Editing a minibinder against Plasmodium ribosomal protein S12

The starting design is an 84-residue helical minibinder that sits with its third and fourth helices against Plasmodium 40S ribosomal protein S12, or possibly one domain of it. All structures and binding outcomes here are computed rather than measured.

Target sequence: MIFMASYPFIFIMVIKNAHVHDGLKIGIREVIKSIESQEAKVCFLSDVCSEPAYKKLITTLCAEKNIPLFMVQNDSKDLGHWAGLFKLDNEGNARKIIGASSVAVVDFGEDSAEKDFLLSQNQTVTA

Starting design: SGAERINRALLAELQRAVERAHDPSEAEIRRMENLVRELARRVLPPRRGRMMVDAVDEYARRPSAEERMQAIREMLIILKGAMQ

A model of the two together, with the target as the first chain:
Amino acid sequence: MIFMASYPFIFIMVIKNAHVHDGLKIGIREVIKSIESQEAKVCFLSDVCSEPAYKKLITTLCAEKNIPLFMVQNDSKDLGHWAGLFKLDNEGNARKIIGASSVAVVDFGEDSAEKDFLLSQNQTVTA
Amino acid sequence: SGAERINRALLAELQRAVERAHDPSEAEIRRMENLVRELARRVLPPRRGRMMVDAVDEYARRPSAEERMQAIREMLIILKGAMQ
């Protein structure tokens, strides 16, 4: 089931919480692997992703595996920039931004109202 | 539970303010942002509360009132869920 992004802050909170708990797969290839292995619980994809074949593949795989897919309707095609995701360098200092067109949550981390809200949208069909 | 009553009153105030916000003034937006900060500190676990407060601070710097209000509406959804 595909959802257009209408809750950007809630998506960001879910993504950040998963990232802190090492429960986020980042990048199209890692996302596809996590869908195929059925580790992914929800997926996010930028709707301005410049790779149509990967967009179609992720969409098809999420439908086949019954994994919710949220399309992010942001002017930014870089979900890392949009969500404020950081990598640490070799000295433990934050690098500013992880670049990615897609992310998947394999572990939400702590229970949260934003997770519950996000999963409740799975029952809603959007045009 | 006196703390729970206070939390519910603050939530009701925020919800009413958001529902009545039609082209809100800067002062009205700032009041809603302050209510979100207070509720976030009171009702969310510490790490998640800090994340929400930081987000309010970031959105408050944005020039778009509509973007700020959208974030407030989403934070209200989270706060309502946390208080169930």

The binder's Met52, Ala55, Glu74, Met75 and Ile78 surround the target's Phe9. Binder Arg47 and Arg48 form salt bridges with target Glu110 and Glu114, respectively. Each round is compared with the parent sequence, the best design so far.

Round 1. Binder Gln70 to Tyr and Gly81 to Trp, both in helix 4. Gln70 hydrogen-bonds to the backbone of target Ser6, and Gly81 grazes target Ala113. Introducing the pair leaves predicted affinity about unchanged, and the parent stays. Tyr70 finds no steady partner, while Trp81 lies against target Asp116, Phe117 and Ser120. New packing may offset the lost bond, but the two effects cannot be separated.

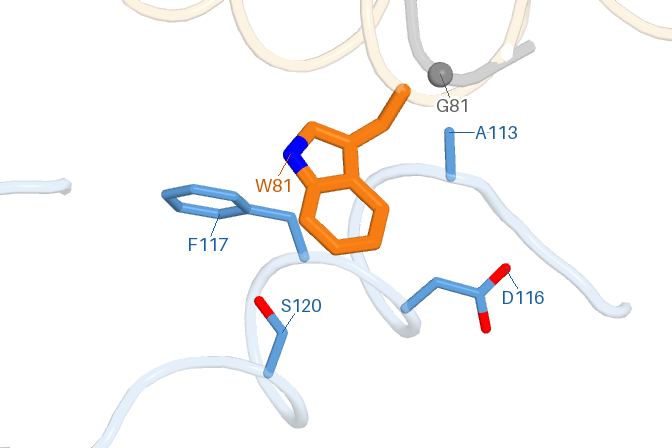
Gly81 to Trp near target Ala113, Asp116, Phe117 and Ser120, with the old side chain gray, the new one orange and target residues blue. Dashes in these pictures mark polar contacts in a single prediction; the discussion ignores those that don't recur across predictions.

Round 2. Binder Glu74 to Ile, in helix 4. The glutamate rests against target Tyr7, Phe9 and Ile10 and hydrogen-bonds to the backbone of the last two. The change seems to hurt predicted binding badly and is dropped. No reliable bound arrangement emerges. A carboxylate can accept bonds from backbone NH groups, whereas isoleucine's side chain cannot, which likely explains the loss.

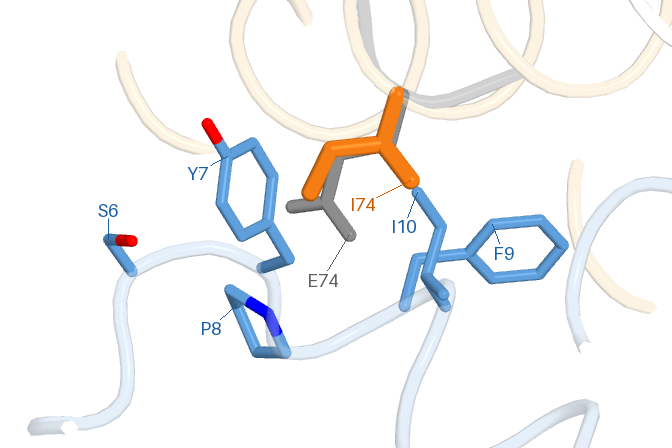
Glu74 to Ile, overlaid on the parent's pose, beside target Ser6 through Ile10.

Round 3. Binder Glu74 to Lys, replacing the same backbone-bonding glutamate. The computed verdict is strongly destabilizing for binding, so Glu74 stays. Again the binder cannot be placed with confidence. Lysine is long and polar, but its amine donates hydrogen bonds where the site appears to need an acceptor.

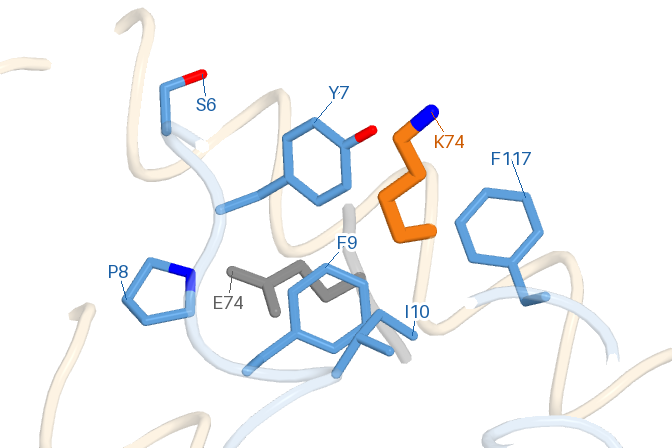
Glu74 to Lys with target Ser6 through Ile10 and Phe117.

Round 4. Binder Ala55 to Leu, in helix 3, where the alanine touches target Phe9. The prediction is that this strengthens binding, and the variant becomes the parent sequence. Leu55 reaches target Ile12 and Met13, probably covering greasy surface that a methyl group leaves open. Contacts around Phe9 also shift, with binder Tyr59 and Gln70 joining and Met52 and Ile78 leaving, and binder Arg47 gains target Val20.

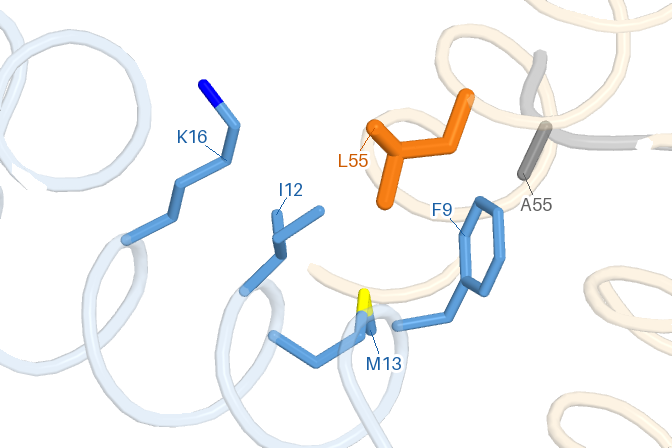
Ala55 to Leu among target Phe9, Ile12, Met13 and Lys16.

Round 5. Binder Arg47 to His and Arg48 to Gln, in helix 3. Besides their salt bridges, Arg47 contacts target Asn17 and Val20, and Arg48 touches Ser112. What the pair does to modelled binding is leave it much as it is, and both arginines stay. The salt bridges vanish, but His47 keeps the Asn17 hydrogen bond and Val20 contact, while Gln48 retains Ser112 and bonds to the target's Asp111 backbone. Neutral polar contacts apparently suffice here.

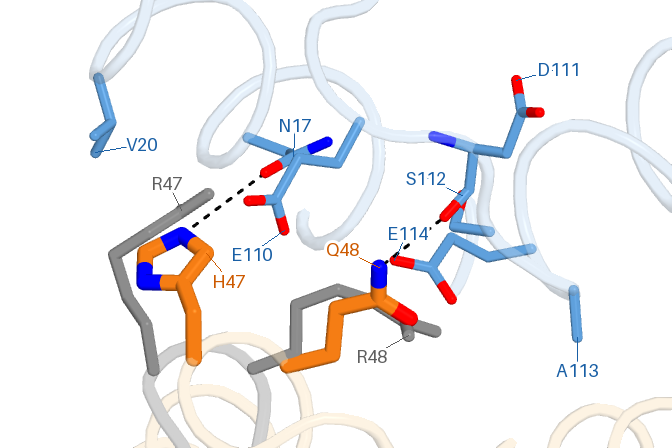
Arg47 to His and Arg48 to Gln with target Asn17, Val20 and Glu110 through Glu114.

Round 6. Binder Arg62 to Tyr, in a loop, and Met75 to Ala, in helix 4. Arg62 has no lasting target contact, and Met75 leans on target Phe9. The pair is flagged as probably tighter than the parent in the model, and both edits carry forward. Tyr62 hydrogen-bonds to target Lys77. Ala75 still touches Phe9, now joined by binder Met52, Val56 and Ile78, though Gln70 lets go. The smaller residue may let the ring settle deeper, but neither edit can be credited alone.

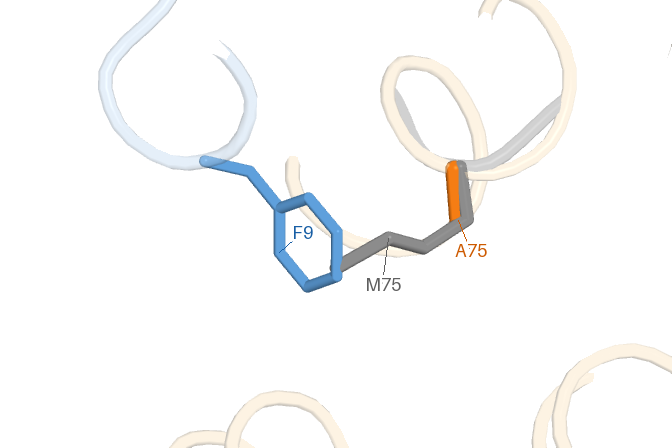
Met75 to Ala beside target Phe9.

Round 7. Binder Ala82 to Pro, near the end of helix 4, where the alanine only brushes target Ala113. Introducing proline leaves expected affinity about the same, and the parent stands. Pro82 has no steady target contact. Proline disrupts helices, but so near the chain's end there is probably little to disrupt.

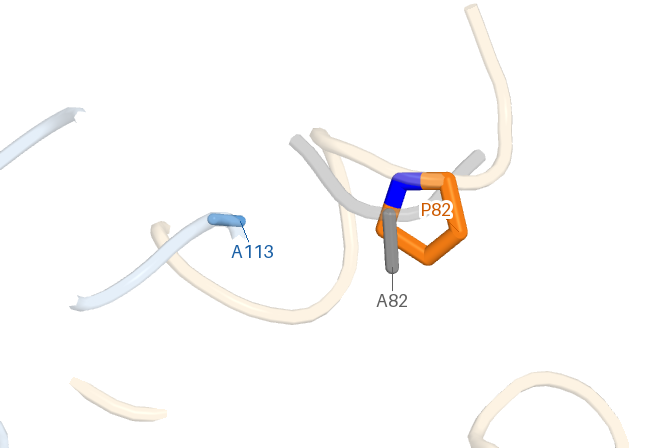
Ala82 to Pro near target Ala113.

Round 8. Binder Tyr62 to Trp and Glu74 to Tyr. Tyr62 bonds to target Lys77, while Glu74 lies along target Tyr7 through Ile10 and makes its two backbone bonds. Together the changes seem to hurt computed binding severely, and both are discarded. Trp62 has no stable partner, and Tyr74 keeps some packing but neither bond. Binder Gln70 also loses target Ser6, and binder Ile77 loses Ile10. Rounds 2 and 3 point toward position 74, though Trp62 may contribute.

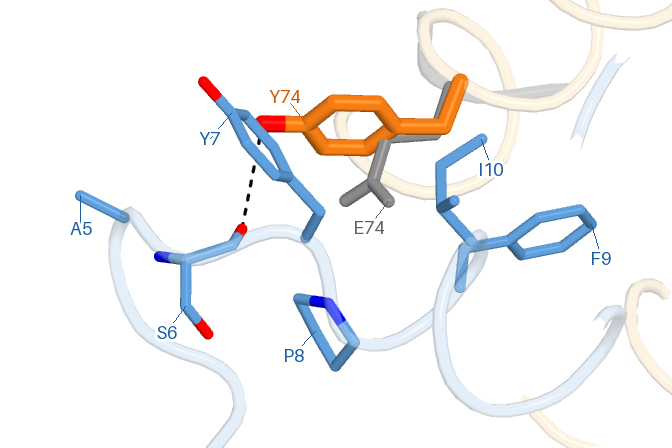
Glu74 to Tyr against target Ala5 through Ile10.

Round 9. Binder Ile78 to Val, in helix 4. The isoleucine touches target Phe9, Ile10, Met13 and Glu114. The predicted verdict is roughly neutral for binding, so Ile78 stays. Val78 keeps only Ile10 and Glu114, suggesting that a branched hydrocarbon can be one carbon shorter here at little cost.

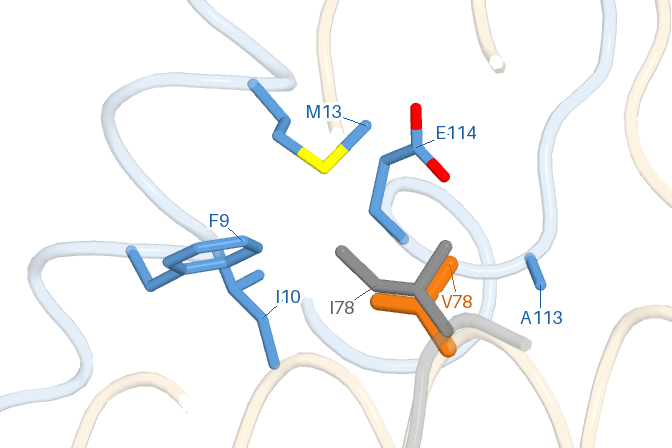
Ile78 to Val among target Phe9, Ile10, Met13, Ala113 and Glu114.

Round 10. Binder Ala71 to Ser, in helix 4 against target Phe9. My guess from the modelling is that binding is essentially unchanged, and the parent is kept. Ser71 touches the same ring, and its hydroxyl is presumably small enough to fit.

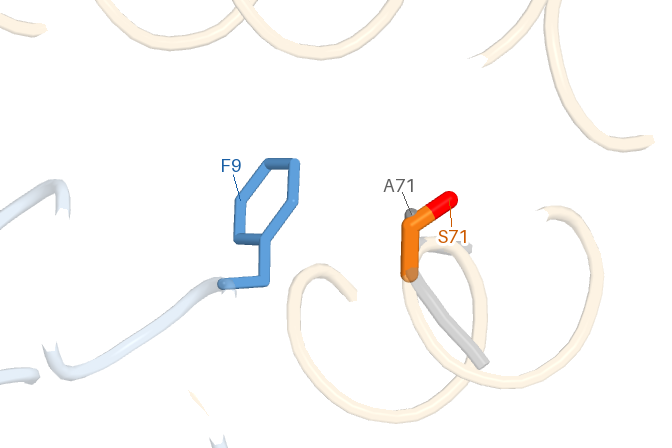
Ala71 to Ser beside target Phe9.

Round 11. Binder Gly81 to Asn, where the glycine just skims target Ala113. What this does to predicted binding is weaken it, so the edit is set aside. Asn81 only grazes Ala113 and Phe117, and binder Arg47 loses target Val20. Size alone is an unlikely cause, since tryptophan fits in round 1. A polar amide without a partner may suit this nonpolar spot poorly.

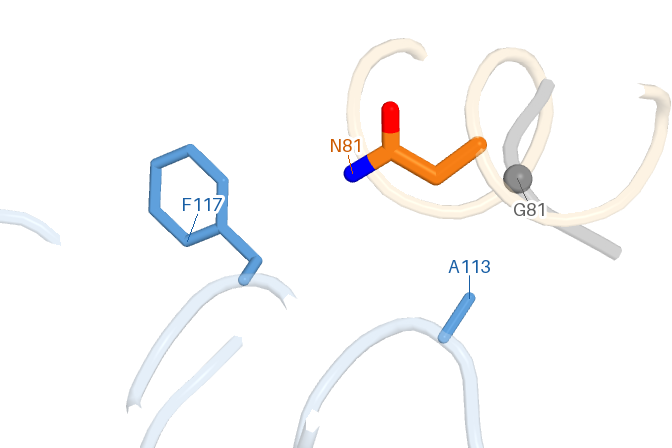
Gly81 to Asn near target Ala113 and Phe117.

Round 12. Binder Ile78 to His, at the position touching target Phe9, Ile10, Met13 and Glu114. This one is flagged as probably far looser than the parent in the model and is not kept. No trustworthy complex is obtained. A flat, polar ring likely fits badly in a mostly greasy site that accepts isoleucine or valine.

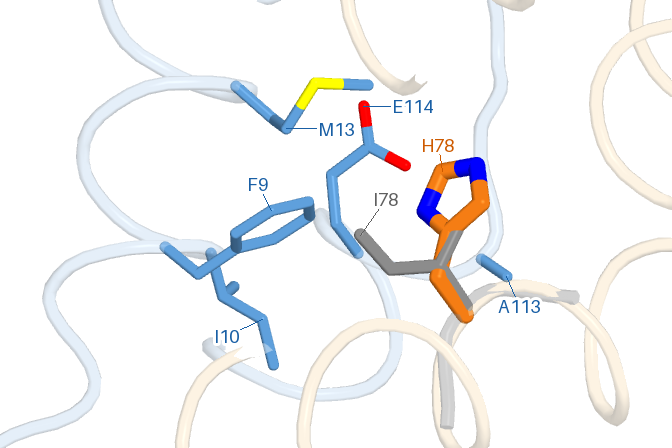
Ile78 to His among target Phe9, Ile10, Met13, Ala113 and Glu114.

Round 13. Binder Ile6 to Arg, in helix 1, where the isoleucine makes no steady contact with the target. Introducing arginine increases predicted affinity, and this variant becomes the parent sequence. Arg6 makes no such contact either, so the interface does not explain the gain.

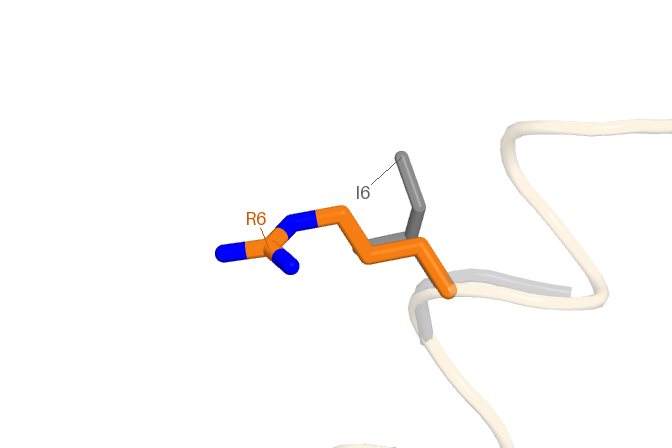
Ile6 to Arg, with no target residue close enough to draw.

Round 14. Binder Glu74 to Tyr, this time alone. The glutamate still spans target Tyr7 through Ile10 and bonds to the Phe9 and Ile10 backbone. The change seems to hurt modelled binding greatly, and Glu74 remains. Tyr74 touches target Tyr7, Phe9, Ile10 and Phe117 but forms neither bond, and binder Ile77 again loses Ile10. Even easing a like-charge approach between binder Glu67 and target Asp75 does not compensate. Aromatic packing apparently cannot replace the backbone bonds.

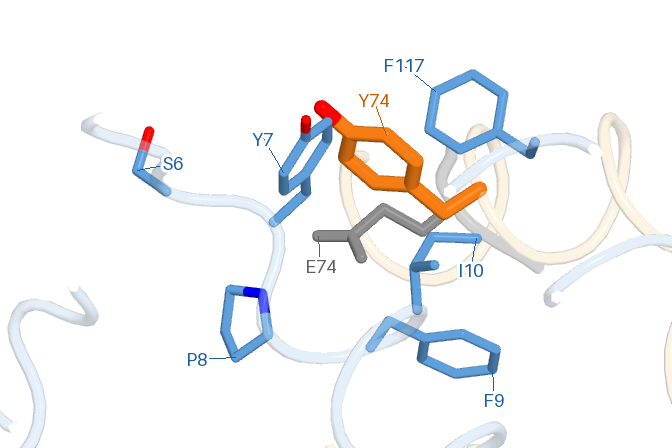
Glu74 to Tyr with target Ser6 through Ile10 and Phe117.

Round 15. Binder Tyr59 to Phe, in helix 3, where the tyrosine rests on target Phe9. The computed verdict is about neutral for binding, and Tyr59 stays. Phe59 keeps Phe9 and adds target Ile12, and the Glu67 approach to target Asp75 disappears. The hydroxyl appears dispensable.

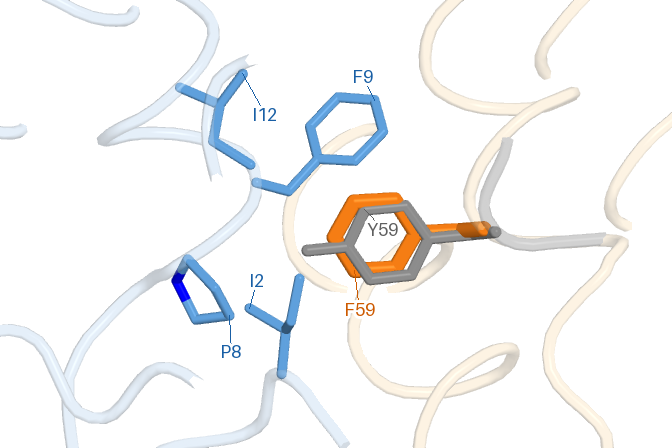
Tyr59 to Phe among target Ile2, Pro8, Phe9 and Ile12.

Round 16. Binder Pro45 to Gly, in a loop that lightly meets target Glu110. My guess from the prediction is that binding hardly moves, and the parent is retained. Gly45 has no steady target contact, so that light touch probably matters little.

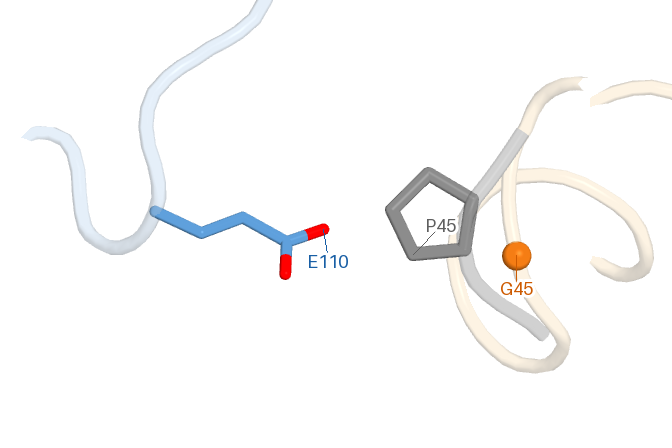
Pro45 to Gly near target Glu110.

The best design overall comes from round 13 and carries Ile6 to Arg, Ala55 to Leu, Arg62 to Tyr and Met75 to Ala. It is predicted to bind far better than the starting design, with a confidently modelled interface.

Final design: SGAERRNRALLAELQRAVERAHDPSEAEIRRMENLVRELARRVLPPRRGRMMVDLVDEYARYPSAEERMQAIREALIILKGAMQ

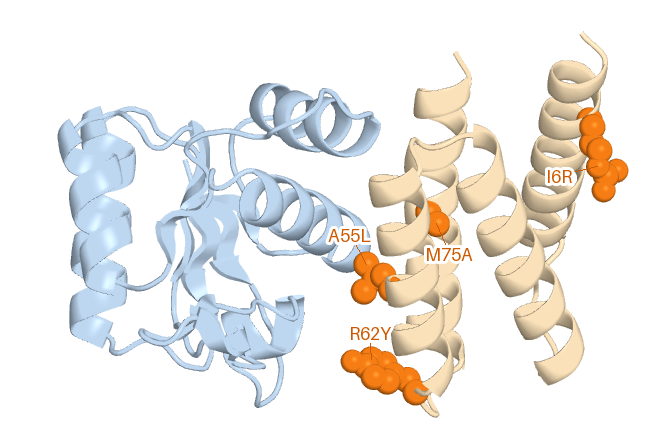
The final complex, with the target pale blue, the binder pale orange and side chains that differ from the start as orange spheres.

The predictions favor a nonpolar cradle for target Phe9 and its neighbours Ile10, Ile12 and Met13. On the binder, that means leucine at 55, isoleucine or valine at 78, an aromatic ring at 59 and small residues at 71 and 75, supported by Met51, Met52, Val56 and Ile77. Ala75 is favored only as tested with Tyr62, whose bond to target Lys77 is not evident in the final model. Arg6 is favored for reasons the contacts leave open.

The clearest preference is for glutamate at binder position 74, accepting hydrogen bonds from the target's Phe9 and Ile10 backbone. Binder positions 47 and 48 tolerate charged or neutral polar side chains. The predictions argue against isoleucine, lysine or tyrosine at 74, histidine at 78 and, less strongly, asparagine at 81.